A glutamate stands out from a short, acidic helix of the target, a cupin type-1 domain-containing protein, at a site that also offers prolines, glycines and alanines. An 87-residue minibinder faces this surface with its helices 1 and 4. Every structure and every change in binding described here comes from computational prediction, with nothing measured.

Target sequence: MVAEKRFVSPDDVETIQLDWGTIKWMNTPSVTGAAEFSAGVVVLEPGKGHERHTHPDSEEILYFLSGEGEQTIADEKRTVGAGEMVHIPSGVEHSTINTSWEPLRFLAAYGPPGPEAEIREDEDATVFPPGEFPED

Starting binder: DEEKRRALRRLARLMEYFAEIFGVNAPEAAERVLEAFRRYIESGSEEDREETMRRIEELAERLPERGKRAFAVVAEWVVRRALRVLQ

Backbone model:
Amino acid sequence: MVAEKRFVSPDDVETIQLDWGTIKWMNTPSVTGAAEFSAGVVVLEPGKGHERHTHPDSEEILYFLSGEGEQTIADEKRTVGAGEMVHIPSGVEHSTINTSWEPLRFLAAYGPPGPEAEIREDEDATVFPPGEFPED
Amino acid sequence: DEEKRRALRRLARLMEYFAEIFGVNAPEAAERVLEAFRRYIESGSEEDREETMRRIEELAERLPERGKRAFAVVAEWVVRRALRVLQ
């Protein structure tokens, strides 16, 4: 049912696969009826990362769950890991690179929703339905 | 230019996705949103943007309250992104 979930597990939502890892958007307008912010879990493979980009209409936070990486925000650069959070103002260039041998896992949230949908339509994205695992 | 064209096509696919999901029980209203948005990204005109916003509101009115706000947020975001690309 569209926009009705309150409890969301990974099997309830699709997986977006990109060259650098995967995303599951779990709080969104279409999944939960979210209107103020969206959120999901991102996994970056070792040595991979999301290139510098911007979200002109939404601010973003990242909260790191496990692993270690390098975060850039505008001209600032810092090592990030579990328990740390970053705030990315709208329109500010940023990137996240996994600099370790383990997956880098983090929550990403956008306020307001929107960018999570744009990523889904990226030319390099492959979308796998709920309950299906990404292909090799 | 080609990059601008690709961005607008992605936004059209996003509008189609949202209008179909939220408009599953109101397919005529969903189609009117899509037709208006397609005209808007071709013309770039304020008139077509305003028409698209009207059609979005019409579909939203057909939804339960929670779905109404959710659809409005994503559909308006698509229109705002399109405006940014067209400018």
């Amino acid at each position: 049912m569209v926009a009705e979930k309150r409890f969301v597990s990974p099997d309830d939502v699709e997986t977006i696969q990109l060259d650098w890892g995967t995303i599951k958007w779990m709080n969104t307008p279409s999944v939960t009826g979210a209107a103020e912010f969206s959120a999901g879990v991102v996994v970056l493979e070792p040595g991979k990362g999301h290139e510098r980009h911007t979200h002109p209409d939404s601010e973003e936070i990242l909260y790191f769950l496990s692993g270690e990486g390098e975060q850039t925000i505008a001209d600032e650069k810092r090592t990030v890991g579990a328990g740390e959070m970053v705030h990315i103002p709208s329109g500010v260039e940023h990137s996240t690179i996994n600099t370790s041998w383990e997956p880098l896992r983090f929550l990403a949230a956008y306020g307001p929703p929107g960018p999570e949908a744009e990523i889904r339509e990226d030319e390099d994205a492959t979308v796998f339905p709920p309950g299906e695992f990404p292909e090799d | 230019d080609e990059e601008k064209r690709r961005a607008l096509r992605r936004l059209a696919r996003l509008m189609e996705y949202f209008a179909e999901i939220f408009g599953v029980n109101a397919p005529e209203a969903a189609e009117r949103v899509l037709e208006a948005f397609r005209r808007y990204i071709e013309s770039g005109s304020e008139e077509d943007r305003e028409e698209t916003m009207r059609r979005i509101e019409e579909l939203a009115e057909r939804l339960p309250e929670r779905g109404k706000r959710a659809f409005a947020v994503v559909a308006e975001w698509v229109v705002r992104r399109a405006l940014r690309v067209l400018q």

That glutamate is the target's E118. Swaps are always in the binder, and each variant is compared with the reference, the best design up to that point.

## Positions 10 and 47

What does R10K/E47R do to the starting design? Predicted binding is improved, and this variant becomes the reference. On helix 1, R10 only grazes target E121, whereas K10 rests against it and forms a salt bridge with target D122. Position 47, on helix 3, has no lasting target contact either way. The new charge pair is a plausible cause, though the swaps are not tested separately.

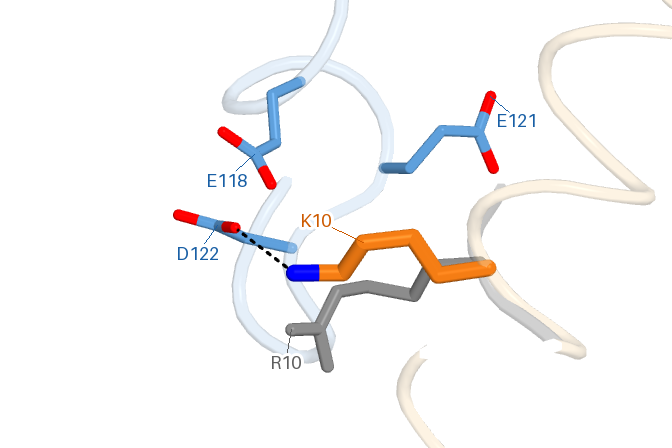
R10K near target E118, E121 and D122, with the old side chain gray, the new one orange and target residues blue. In every panel, a dashed line is a polar contact in that particular model; a bond that most other predictions lack is treated as absent in the text.

## Positions 18 and 67

How does F18Y/G67N fare? It is expected to hurt. Either ring at 18 lies on target A117, while N67, like the glycine, only skims the target's N-terminus. Binder R66 loses its packing on target R6. A hydroxyl may suit the nonpolar alanine poorly, or asparagine may disturb helix 4.

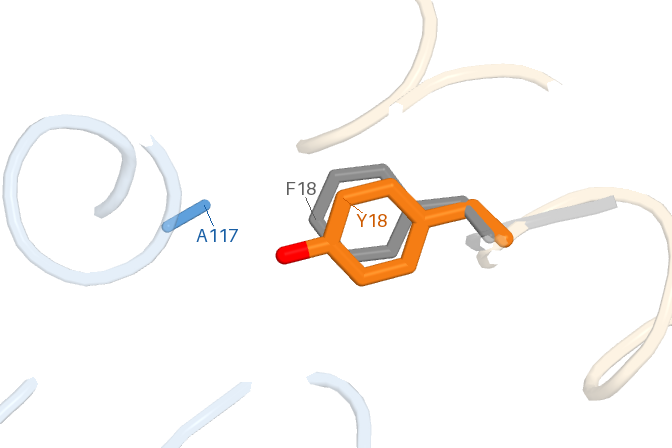
F18Y beside target A117.

## Positions 18 and 80

What follows from F18K/R80M? The pair is predicted to be severely damaging, with no reliable binding arrangement found. In the reference, F18 covers target A117 and R80 hardly reaches target D57. Putting a charge where a ring met a methyl group is the likelier problem.

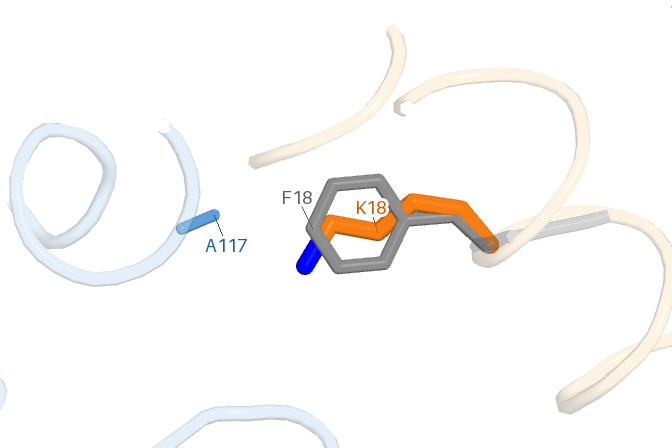
F18K laid onto the earlier design's pose, near target A117.

## Positions 10 and 13

What is the effect of K10R/R13I? It is predicted to destabilize the complex greatly. Arginine at 10 gives up the salt bridge to target D122, and isoleucine at 13 cannot keep the one to target E121. Helix 1 appears to need charge pairing along this acidic stretch.

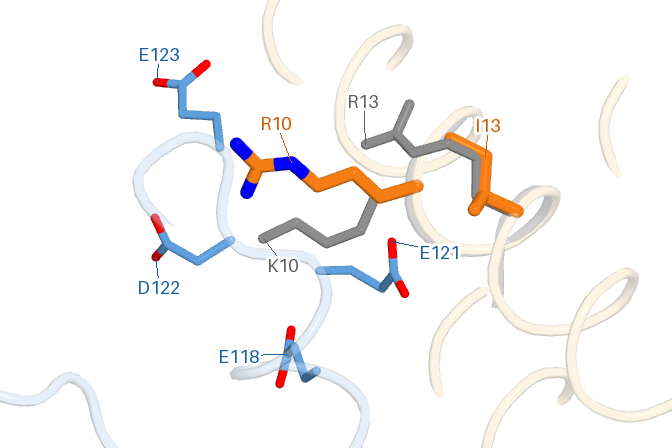
K10R/R13I near target E118, E121, D122 and E123.

## Positions 17 and 77

How does the binder take Y17Q/W77V? Predicted binding is sharply reduced, and the complex cannot be modelled with confidence. Y17 in the reference lies against target R120, and W77 spans target G114 and E118. Both rings go at once, so this variant alone cannot say which matters more.

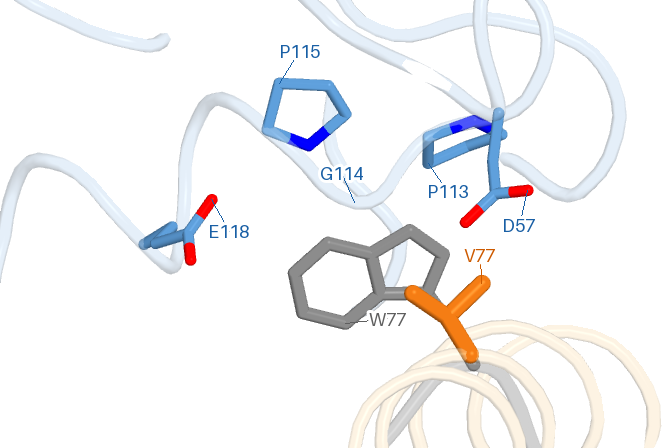
W77V laid onto the earlier design's pose, near target D57, P113, G114, P115 and E118.

## Positions 41, 74 and 77

What comes of I41A/V74I/W77Y? The predicted effect is positive, and all three swaps enter the reference. Y77 keeps the tryptophan's contacts with target G114 and E118, adds target P115 and hydrogen-bonds to E118. I74 sits on target P29 as valine did, and position 41, on helix 2, makes no sustained contact. Tyrosine's mix of flat ring and hydroxyl may explain the gain, though no variant isolates it.

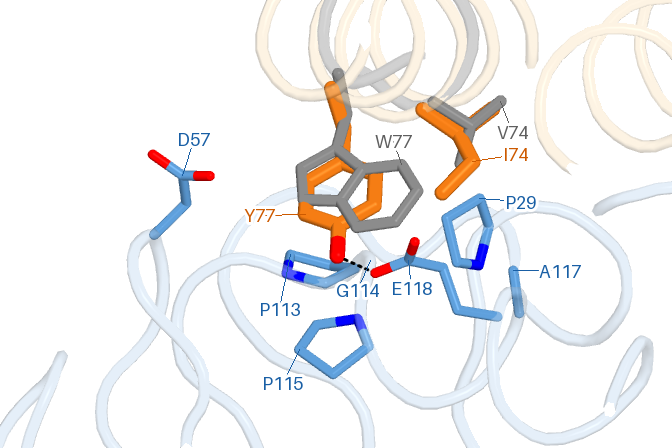
W77Y and V74I among target P29, D57, P113, G114, P115, A117 and E118.

## Positions 11, 22 and 81

Where does L11V/F22L/R81L lead? It is expected to hurt badly, leaving no trustworthy pose. The reference's F22 covers target V2, P29 and S30, R81 pairs with target E118, and L11 just brushes that glutamate. Losing the broad ring, the charge or both could account for this.

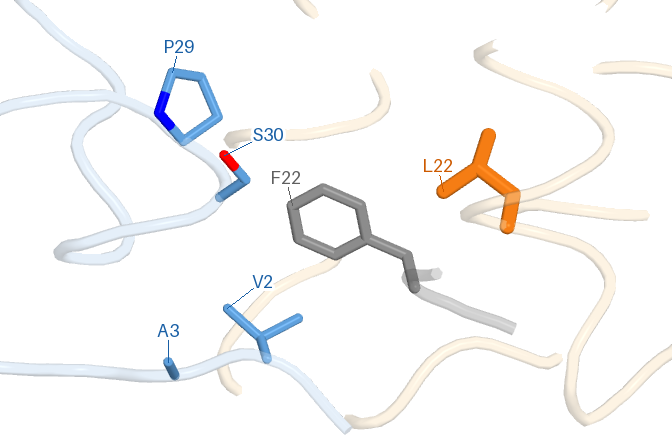
F22L near target V2, A3, P29 and S30.

## Positions 14, 70 and 84

What does L14I/A70S/R84Q change? Predicted binding is essentially unchanged, so the reference stays. I14 keeps leucine's contacts with target A117, E118 and E121, and the small S70 still fits against target P29 and G33. Q84 loses the packing on target P56 but replaces the salt bridge to target D57 with a hydrogen bond, which may compensate.

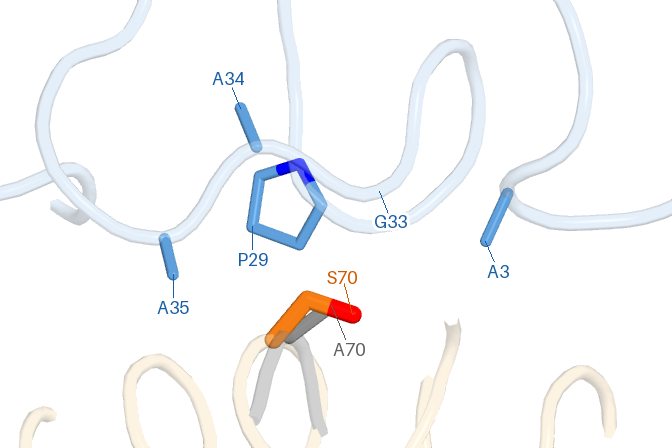
A70S near target A3, P29, G33, A34 and A35.

## Positions 11, 13 and 21

How does L11V/R13M/I21M compare? The predicted effect is strongly negative. M13 loses the salt bridge to target E121, V11 no longer reaches target E118, and M21 shifts from target V2 to S30. Binder F22 also slips off S30. As with R13I, an uncharged residue at 13 accompanies a large loss, suggesting that this charge matters.

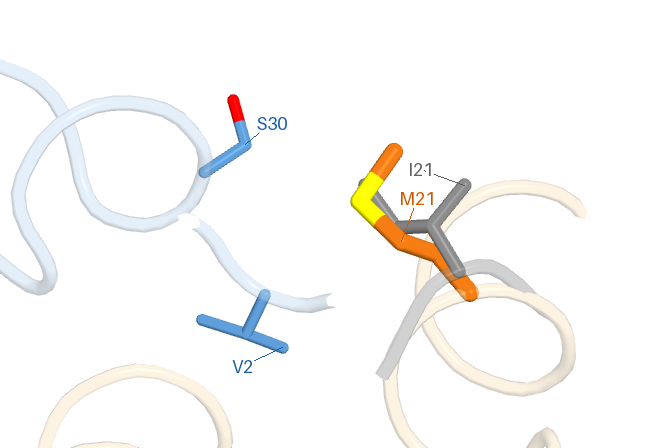
I21M beside target V2 and S30.

## Positions 14 and 80

What happens with L14H/R80Y? The swaps are predicted to be highly damaging, and no dependable complex emerges. In the current reference, L14 nestles among target A117, E118 and E121, and R80 forms a salt bridge with target D57. A polar ring may fit the leucine's space poorly, and tyrosine cannot supply the arginine's charge.

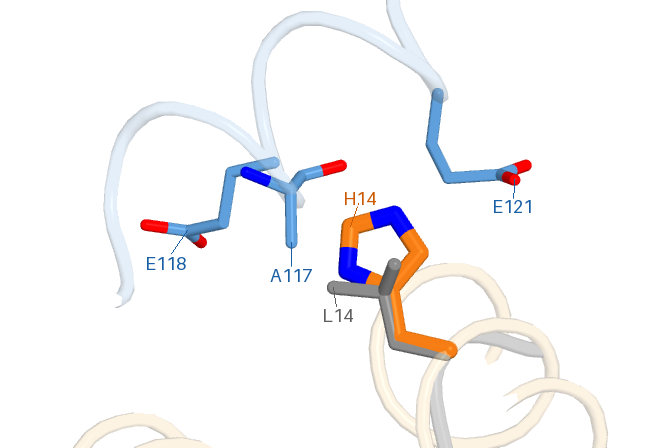
L14H laid onto the earlier design's pose, near target A117, E118 and E121.

## Positions 22 and 73

What results from F22S/V73I? Predicted binding falls steeply, with the binder's placement left uncertain. Serine is too small to cover target V2, P29 and S30 as F22 does, while isoleucine adds bulk where V73 meets target A35 and P113. This echoes the F22L variant, though other swaps are present in both.

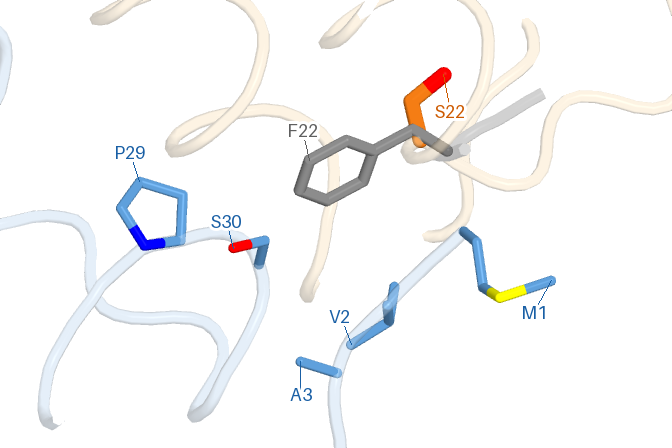
F22S near target M1, V2, A3, P29 and S30.

## Positions 69 and 81

How does R69H/R81K perform? It is predicted to destabilize the complex. K81 preserves both the packing and the salt bridge with target E118. H69 still touches target A35 but loses arginine's salt bridge to target E36, so the shorter, mostly neutral histidine is the more evident suspect.

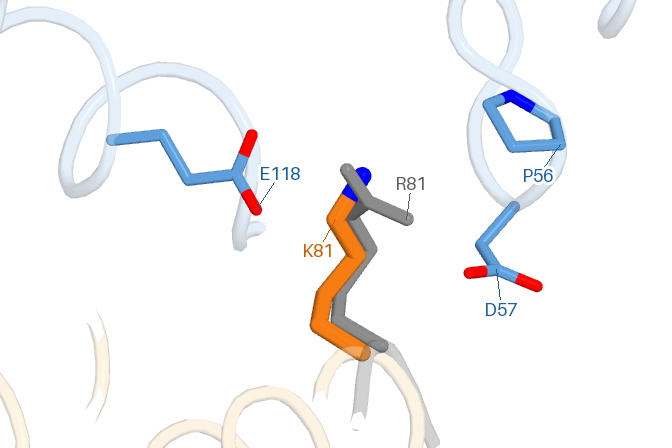
R81K near target P56, D57 and E118.

## Positions 21, 66 and 73

What does I21L/R66E/V73M bring? It is expected to hurt considerably. R66 hydrogen-bonds to the backbone of target E4, whereas E66 loses that bond and sets a negative charge beside the acid. L21 keeps target V2 and adds S30, which binder F22 loses, and M73 retains target A35 and P113. The charge reversal may well be costly, even though it removes a like-charge pairing with target R6.

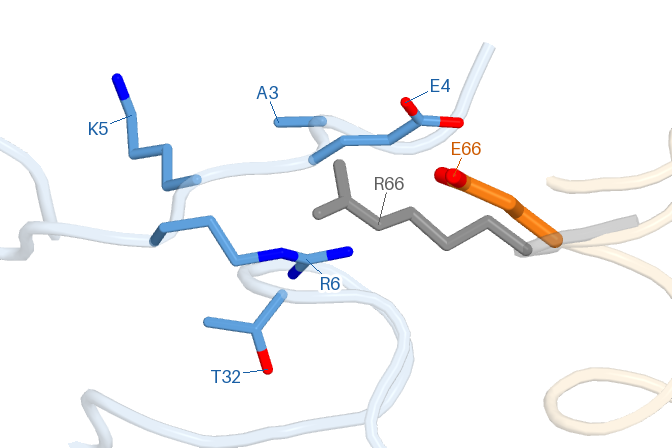
R66E near target A3, E4, K5, R6 and T32.

## Positions 14 and 17

What is the outcome of L14V/Y17Q? The pair is predicted to be tolerated, with no clear gain, and is not kept. V14 holds target A117 and E121 but releases E118, which binder L11 picks up. Q17 still lies against target R120, while binder R66 and V73 shed some contacts. With Y17Q acceptable here, W77V looks the likelier cause of the earlier Y17Q/W77V loss.

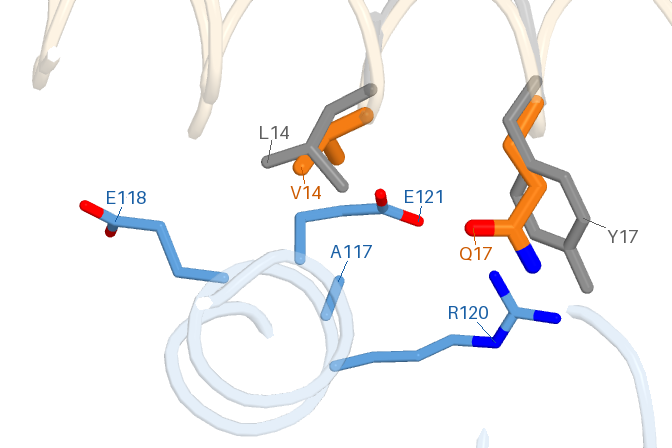
L14V/Y17Q near target A117, E118, R120 and E121.

## Positions 14 and 84

How does L14V/R84K turn out? It is predicted to be advantageous and becomes the reference. K84 keeps the salt bridge to target D57, packs against it and hydrogen-bonds to the backbone of target P56. With V14, binder L11 again takes over target E118, and R13 gains a hydrogen bond to the backbone of target E121. The smaller valine may let helix 1 settle closer, but neither swap is tested alone.

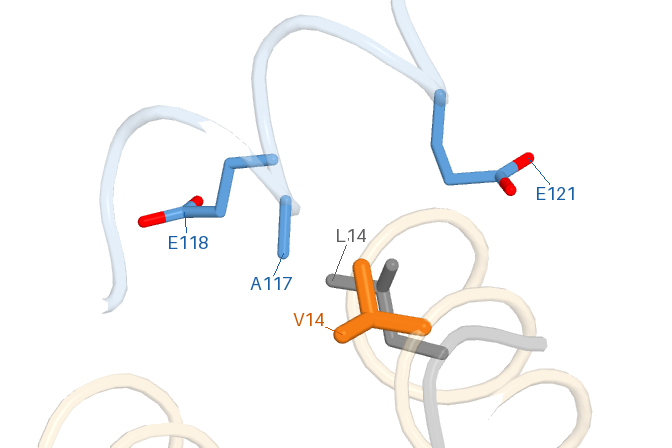
L14V beside target A117, E118 and E121.

## Positions 10 and 70

What effect has K10R/A70L? Predicted binding is greatly reduced. R10 pairs with target E118 instead of D122. L70 leaves target P29 for A35 while staying on G33, and binder F22 loses target A3 and S30. Since serine was tolerated at 70, leucine may be too bulky, although arginine at 10 has also featured in earlier, lower-ranked designs.

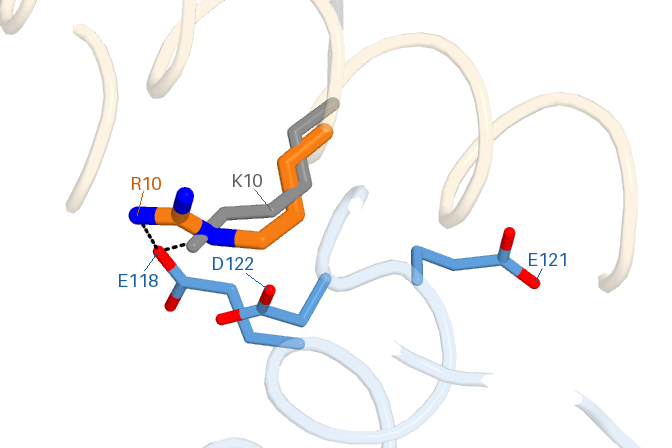
K10R near target E118, E121 and D122.

## Positions 6, 69 and 77

Where does R6K/R69Q/Y77D leave the design? The predicted effect is very negative, with no convincing pose. Binder R6 only grazes target E123 in the reference, but R69 pairs with target E36, and Y77 lies across target D57, G114, P115 and E118. Aspartate removes that ring and would probably be repelled by the neighbouring acids.

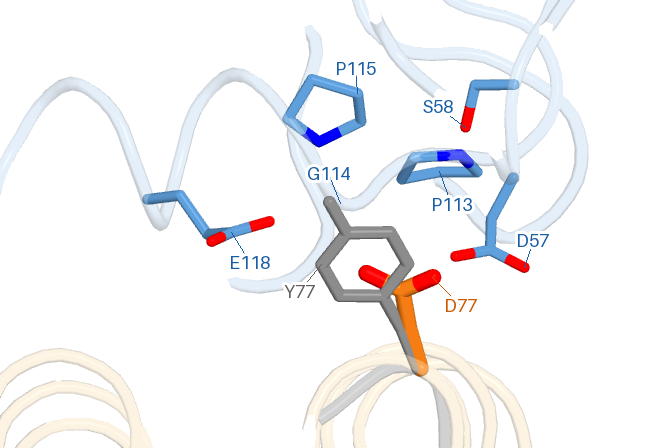
Y77D laid onto the earlier design's pose, near target D57, S58, P113, G114, P115 and E118.

## Positions 66, 69 and 81

What does R66L/R69Q/R81I do? It is predicted to destabilize the complex severely, and the binder finds no secure position. In this reference, R66 hydrogen-bonds to the backbone of target A3 and T32, while R69 and R81 form salt bridges with target E36 and E118. Neutralizing them together plausibly strips helix 4 of much of its polar anchoring.

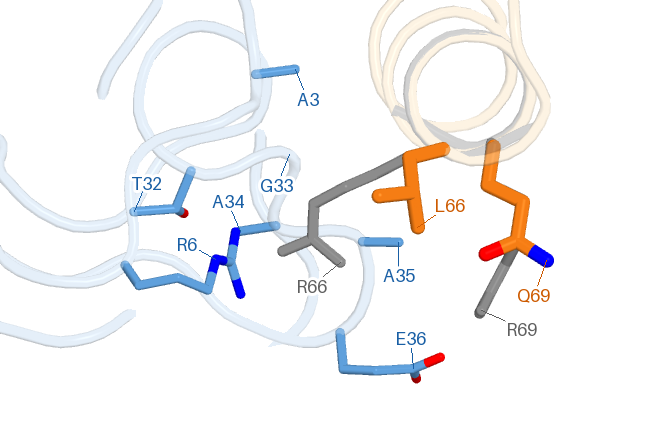
R66L/R69Q laid onto the earlier design's pose, near target A3, R6, T32, G33, A34, A35 and E36.

## Positions 17 and 74

How does Y17W/I74L fare? It is expected to hurt substantially. W17 stays on target R120, but L74 leaves target P29 and only skims G114 and A117, while binder F22 loses target S30. Valine and isoleucine both reach the proline, so branching near the backbone may matter at 74. The larger ring at 17 could also contribute.

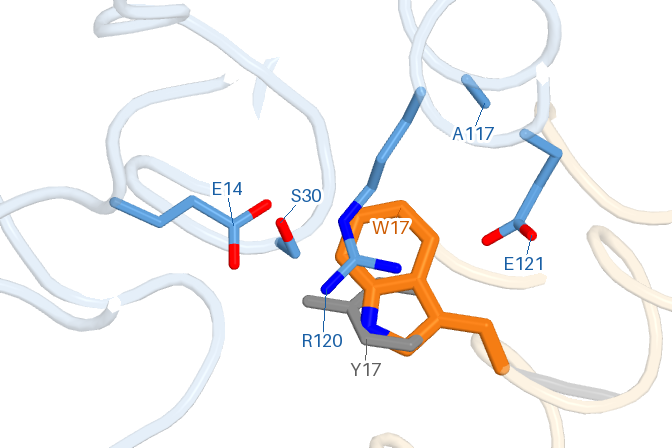
Y17W near target E14, S30, A117, R120 and E121.

## What this target wants

The best design overall carries R10K/L14V/I41A/E47R/V74I/W77Y/R84K. Its predicted binding is far better than the starting design's, and its interface is modelled with confidence.

Final binder: DEEKRRALRKLARVMEYFAEIFGVNAPEAAERVLEAFRRYAESGSERDREETMRRIEELAERLPERGKRAFAVIAEYVVRRALKVLQ

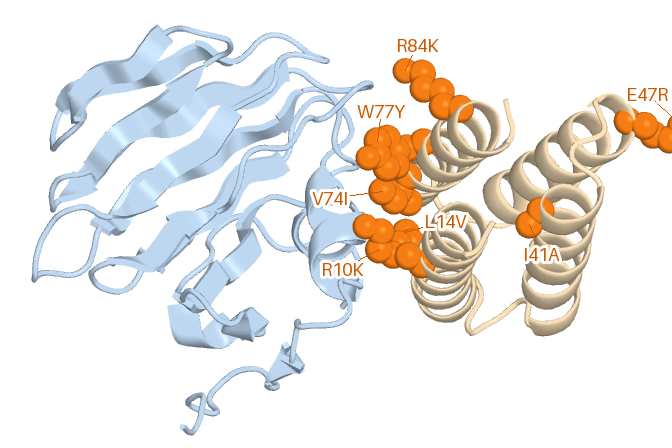
The whole final complex, with the target pale blue, the binder pale orange and side chains that differ from the start as orange spheres.

The predictions favor positive side chains facing the target's acids: binder K10 with D122, R13 with E121, R69 with E36, R81 with E118 and K84 with D57. They also favor arginine at 66, which reaches the target's backbone. Position 84 seems more forgiving, as glutamine is tolerated there.

For packing, they favor phenylalanine at binder positions 18 and 22, over target A117 and the V2/S30 patch, and tyrosine at 77, lying on target G114 and P115 while hydrogen-bonding to E118. Position 14 suits an aliphatic residue, 70 a small one, and 74 isoleucine or valine against target P29. Binder I21 and V73 complete the nonpolar surface, while 17 accepts tyrosine or glutamine.

Because swaps come in groups, these preferences are inferences. On that footing, the predictions argue against neutralizing 13 or 69, placing acids at 66 or 77, adding bulk at 70, or giving up the rings at 18, 22 and 77.